Substitutions in a minibinder against a protein of the Metastriate one of each family

The target was a protein of the Metastriate one of each family, from Rhipicephalinae.

Target sequence: MVASAAAYVTSSDCDFSDIDLDGAVERILATLPKNVTVKGDEFQPVFQGLEVGGVVAAGMNQIKRYGALKPFCVDKQRFLEVEFIDNADVAFYFPWRTCSGNEGKVMMHAEFSRFTVIFRVEGGGFAGNSVLRYEGPTVPVNTHNVHVIIEGAGSVGRIFSGVLSRVLSSFANEFWNDEFFGLFRAFVQKALE

Starting binder sequence: GYEISEERLDRLFDLFEKRVKERGKEYIFKRLKLSEDNQKAIFSDFVDLNPEEYKGKSDDEIVEIVFERLMKSLERMMKIFGLDR

Every structure and binding outcome described here was predicted by computation, and none was measured.

The first design made two substitutions in the binder's third helix, D45G and L49G. Binder Asp45 had touched target Ile159 and Val163 and formed a salt bridge with Arg166, while binder Leu49 had rested on target Phe47, Ile159 and Phe160. The variant's predicted grip loosened greatly, so the starting sequence remained the current lead. No reliable complex emerged, probably because glycine removes side-chain packing and destabilizes helices.

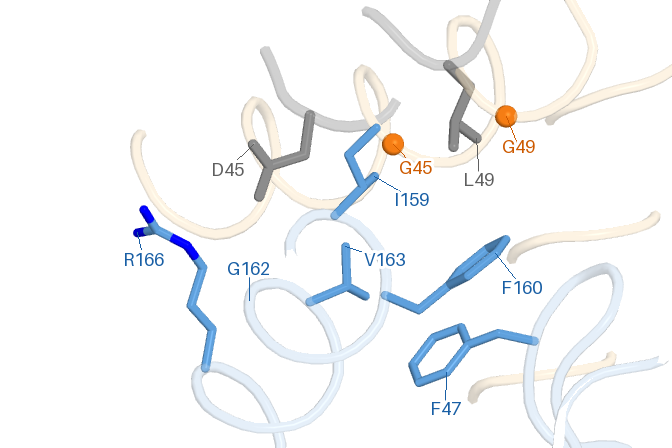
D45G and L49G near target Phe47, Ile159, Val163 and Arg166, with old side chains in gray, new ones in orange and target residues in blue. Dashes in these pictures mark polar contacts in a single prediction; the description keeps to bonds found in a majority of the models.

The next design paired N38P with I80S. Binder Asn38, in helix 3, had leaned on target Arg166. Binder Ile80, in helix 4, had touched target Gln44 and made a backbone hydrogen bond to Lys39. The pair was expected to lower affinity sharply and was dropped. Its placement was uncertain, but proline may have disturbed the helix, and serine offered less nonpolar surface.

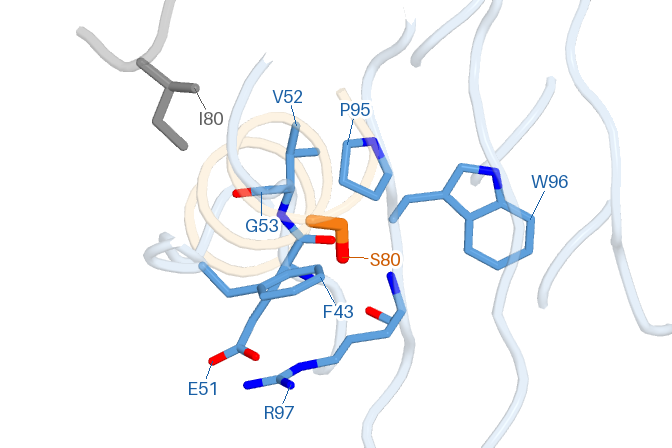
I80S, laid onto the current lead's pose, near target Phe43, Val52 and Trp96.

L32F and N38H changed binder Leu32, which grazed target Val167, Ser170 and Phe171 from helix 2, and binder Asn38, beside target Arg166. Introducing them brought a decline in predicted binding, and the current lead stood. Either ring may have fitted poorly, though no dependable contacts were available to show it.

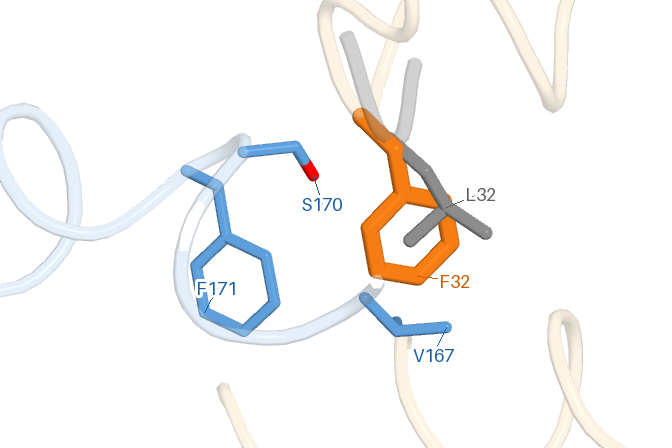
L32F beside target Val167, Ser170 and Phe171.

R31N replaced a binder helix 2 arginine that formed a salt bridge with target Glu174, and F81I replaced a helix 4 ring lying against target Phe94 and Leu168. For this pair, the model expected binding to fall steeply, and neither was kept. The binder found no clear position, plausibly because it had lost both a charge pair and a broad aromatic contact.

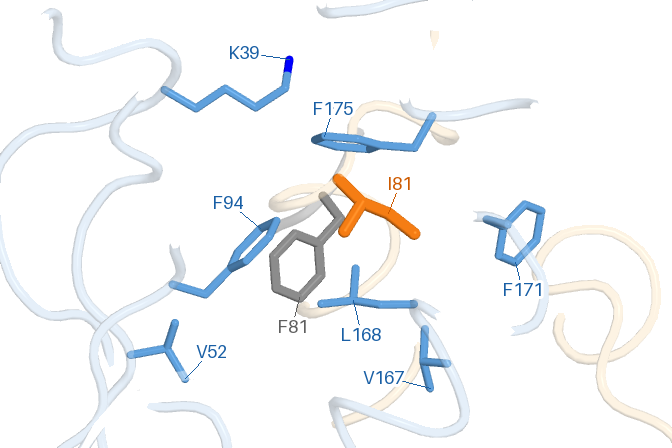
F81I among target Phe94, Leu168, Phe171 and Phe175.

A41P and L83W altered binder Ala41, which met target Arg166 from helix 3, and binder Leu83, which met target Phe171 from the terminal loop. With both installed, the design was predicted to be a far inferior binder and was set aside. Its docking was unresolved. Proline lacks the amide hydrogen that a helix uses, and tryptophan may have been too bulky.

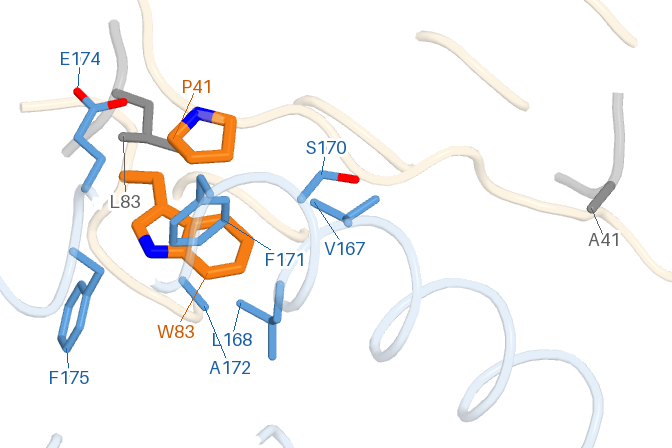
A41P and L83W, overlaid on the current lead's pose, with target Phe171, Glu174 and Phe175.

R76L and L83Y came next. Binder Arg76, in helix 4, had lain against target Val46, and binder Leu83 against target Phe171. The computed binding call was a large loss, leaving the current lead in place. Without a trustworthy complex the cause was unclear, although this was the second setback involving an aromatic residue at binder position 83.

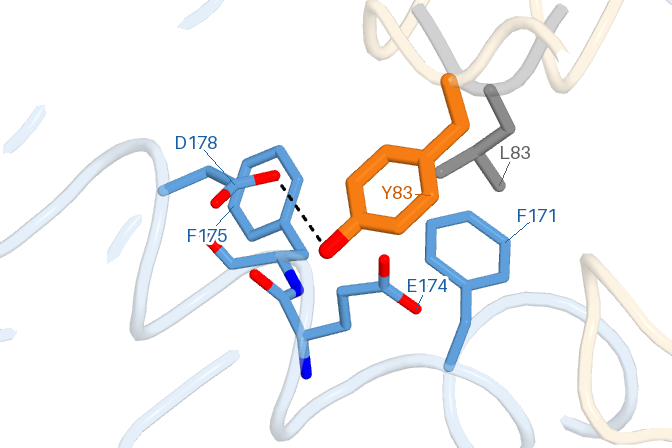
L83Y near target Phe171, Glu174 and Phe175.

I42F and S73R enlarged binder Ile42, which contacted target Val163 and Arg166 from helix 3, and binder Ser73, which contacted target Phe47 from helix 4. The modelled grip weakened severely, and the design was discarded. No firm binding mode appeared. The larger side chains may have held the helices away from the target.

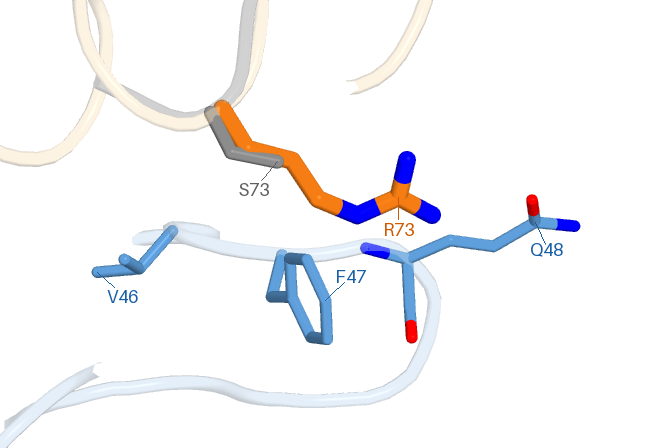
S73R, placed on the current lead's pose, beside target Val46, Phe47 and Gln48.

K33S was combined with R76L. Binder Lys33, in the loop after helix 2, had touched target Ser170, made a backbone hydrogen bond to it and paired with Glu174. Binder Arg76 had met target Val46. These substitutions were expected to reduce affinity greatly and were not retained. The interface was undefined, but serine was perhaps too short to reach target Glu174.

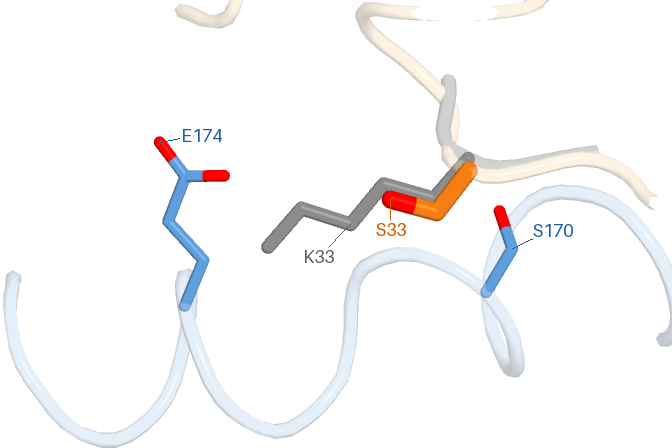
K33S with target Ser170 and Glu174.

I42Y and I80K replaced two binder isoleucines, the first against target Val163 and Arg166, the second against target Gln44 and Lys39. Introducing them gave a steep decline in predicted binding, so both isoleucines stayed. The variant could not be placed reliably. Tyrosine may have crowded its site, and the new lysine may have been repelled by target Lys39.

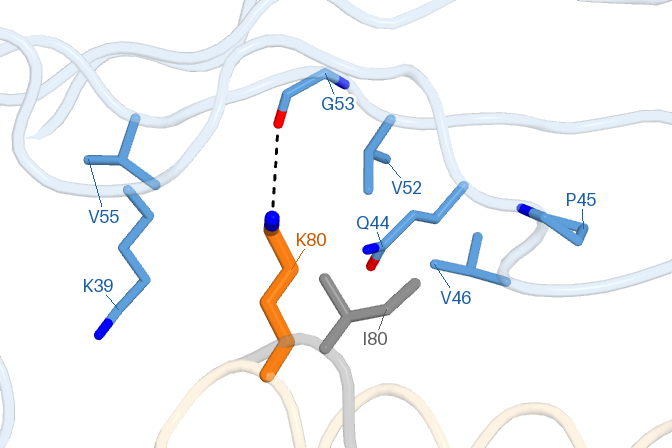
I80K near target Lys39, Gln44 and Val52.

R31H and L83E changed the binder arginine paired with target Glu174 and the binder leucine touching target Phe171. The model expected binding to drop a long way, and the current lead held. No convincing complex formed. Removing a positive charge and adding a negative one probably suited this acidic and aromatic patch poorly.

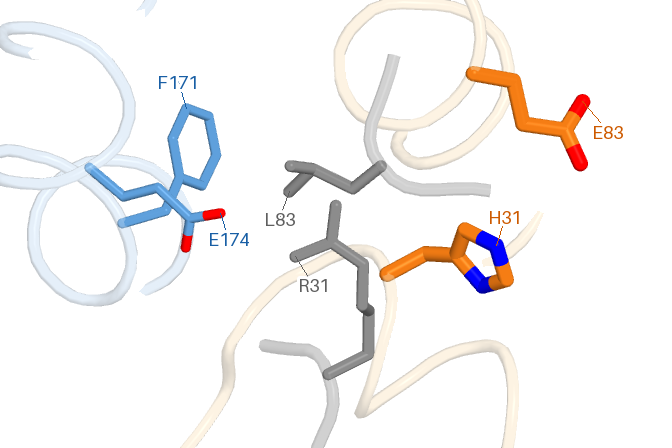
R31H and L83E with target Phe171 and Glu174.

L49N came with M77G. Binder Leu49 had covered target Phe47, Ile159 and Phe160, while binder Met77 had reached from helix 4 to target Val46, Val163, Leu164 and Val167. With these installed, the binder was predicted to be much poorer, and neither went forward. Its position was indeterminate, consistent with a loss of central hydrophobic packing.

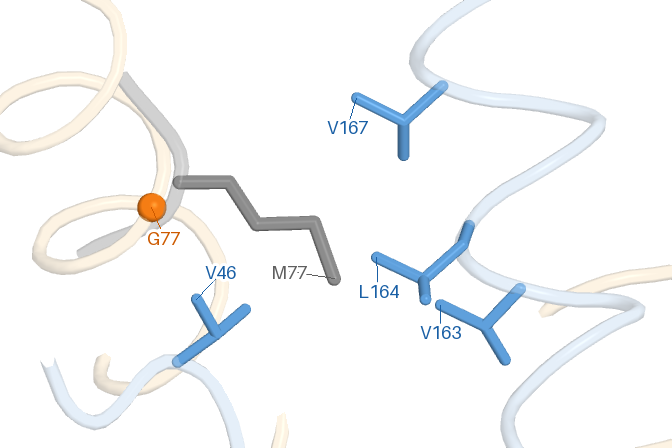
M77G, laid onto the current lead's pose, facing target Val46, Val163, Leu164 and Val167.

S73R and L74V altered neighbours in binder helix 4, where Ser73 had touched target Phe47 and Leu74 had only brushed target Val167. The predicted call was a heavy loss of binding, and the pair was dropped. Neither design containing S73R had docked convincingly, suggesting that a long, charged side chain fitted badly there, though it was never tested alone.

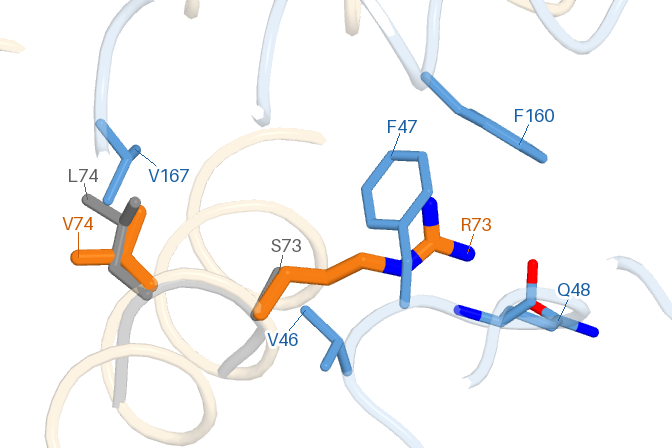
S73R and L74V, overlaid on the current lead's pose, near target Val46, Phe47 and Val167.

D45G and R76E replaced binder Asp45, against target Ile159, Val163 and Arg166, and binder Arg76, against target Val46. The computed grip slackened markedly, and the current lead was unchanged. The new contacts could not be established. Glycine may again have cost packing and helix stability, while glutamate may have been a poor neighbour for the target valine.

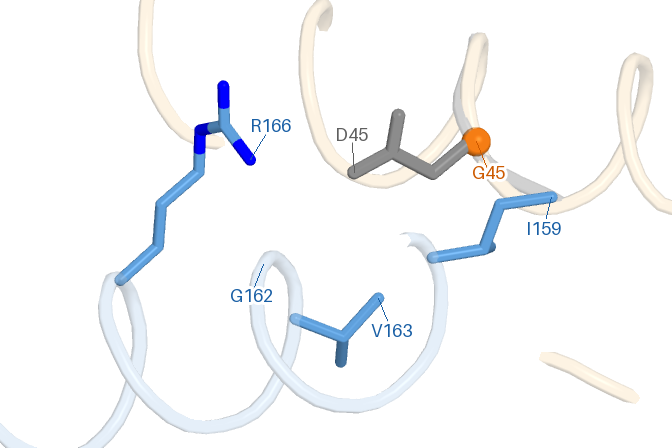
D45G, placed on the current lead's pose, with target Ile159, Gly162, Val163 and Arg166.

S73I was paired with L83M. Binder Ser73 had sat against target Phe47, and binder Leu83 against target Phe171. The two substitutions were expected to lower affinity, and neither was carried forward. The complex was too uncertain for its contacts to explain the result, although a branched isoleucine may have been too large for the serine's place.

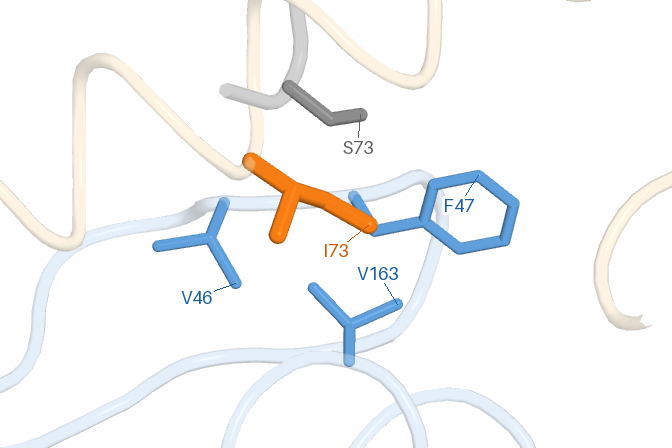
S73I near target Val46, Phe47 and Val163.

D45L and R76S changed the binder aspartate that touched target Ile159 and Val163 and paired with Arg166, and the binder arginine on target Val46. Introducing them gave an improvement in predicted binding, and this design became the current lead.

Binder Leu45 gave up the salt bridge and lay across target Ile159, Gly162 and Val163. Binder Ser76 still touched target Val46 and added a hydrogen bond to the backbone of target Pro45. Elsewhere, binder Leu32 settled against target Val167, and binder Ile80 lost its hydrogen bond to target Lys39. Leucine favors helices and probably matched this nonpolar patch better than aspartate, while serine supplied a short polar link. Their separate contributions remained unknown.

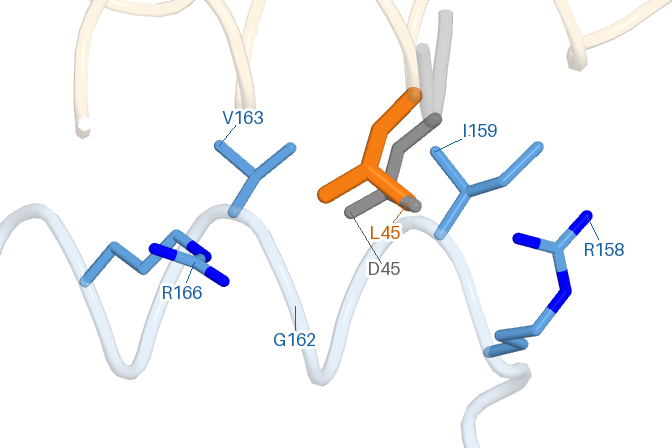
D45L beside target Ile159, Gly162, Val163 and Arg166.

On that new background, A41R and F46L altered binder helix 3, where Ala41 had touched target Arg166 and Phe46 had touched target Phe47 and Val163. For this pair, the model expected binding to fall sharply, and neither was kept. Binder Arg41 sat close to the like charge of target Arg166, and binder Leu46 retained target Phe47 but lost Val163. Repulsion and thinner packing probably outweighed new contacts from binder Met77 to target Phe47 and from binder Phe81 to target Phe175.

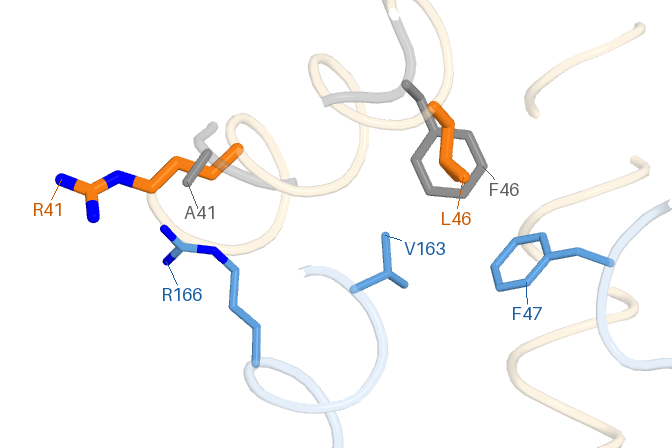
F46L and A41R with target Phe47, Val163 and Arg166.

K33H and I42V followed. In the current lead, binder Lys33 had formed a salt bridge with target Glu174, and binder Ile42 had rested on target Val163 and Arg166. With both installed, the design was predicted to be a superior binder, and it became the current lead.

Binder His33 lay against target Phe171 and hydrogen-bonded to Glu174, while binder Val42 kept both of the isoleucine's partners. Contacts were gained from binder Asp48 to target Ile159, binder Leu74 to target Val167 and binder Phe81 to target Phe175, although binder Ser76 no longer touched target Val46. Histidine may have suited the site by offering both a ring and a polar group, and the smaller valine may have let the helices settle closer. Neither substitution was tested alone.

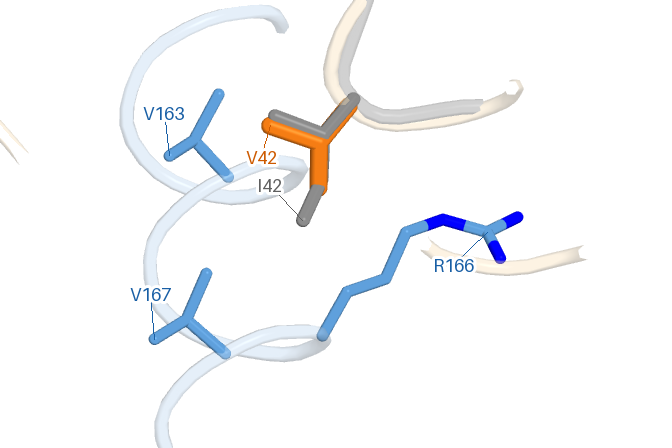
I42V beside target Val163, Arg166 and Val167.

L32Y and M77Y put tyrosines in place of binder Leu32, which touched target Val167 and Phe171, and binder Met77, which touched target Val46, Leu164 and Val167. The computed binding call was a large loss, and the current lead stood. No dependable complex formed, perhaps because these nonpolar sites could not accommodate bulky rings bearing hydroxyl groups.

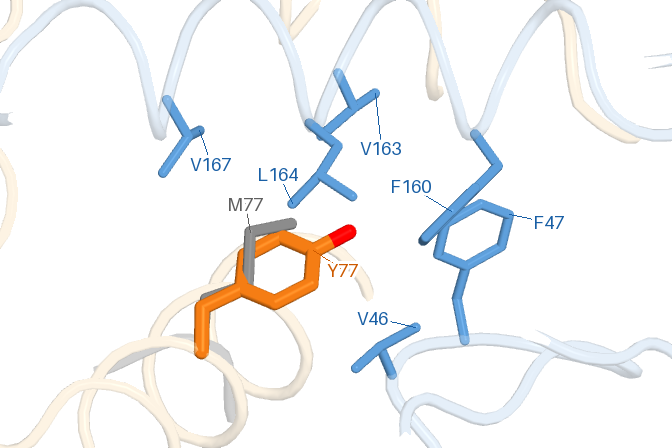
M77Y among target Val46, Phe47, Leu164 and Val167.

The best design overall carried K33H, I42V, D45L and R76S. It was predicted to bind far better than the starting sequence, and its interface was modelled with confidence.

Final binder sequence: GYEISEERLDRLFDLFEKRVKERGKEYIFKRLHLSEDNQKAVFSLFVDLNPEEYKGKSDDEIVEIVFERLMKSLESMMKIFGLDR

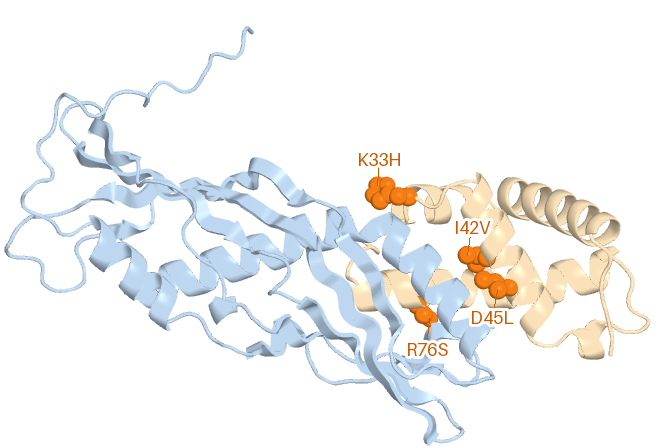
The whole final complex, with the target in pale blue, the binder in pale orange and the side chains changed by K33H, I42V, D45L and R76S as orange spheres.

The predictions favored a binder that covered this target's hydrophobic surface with closely fitted nonpolar side chains. From binder helix 3, Val42, Leu45, Phe46 and Leu49 together covered target Phe47, Ile159 and Val163. From helix 4, the flexible binder Met77 reached target Val46, Leu164 and Val167, binder Ile80 met target Gln44 and Val52, and the ring of binder Phe81 sat among target Phe94, Leu168, Phe171 and Phe175. Binder leucines at 32, 34, 74 and 83 completed the cover of target Val167 and Phe171.

Around that core, the predictions favored complementary polar groups. Binder Arg31 and His33 engaged target Glu174, binder Asn38 hydrogen-bonded to target Arg166, and binder Asp48 paired with target Arg158. Small serines at binder positions 73 and 76 reached the backbone of target Val46 and Pro45.

The predictions disfavored designs with glycine or proline in the contacting helices, aromatic rings at binder positions 32, 42, 77 or 83, larger residues at 73, or aliphatic replacements for the rings at 46 and 81. They also disfavored added positive charge near target Arg166 or Lys39 and added negative charge near target Glu174. Because every design changed two residues at once, each of these single-position preferences remained an inference.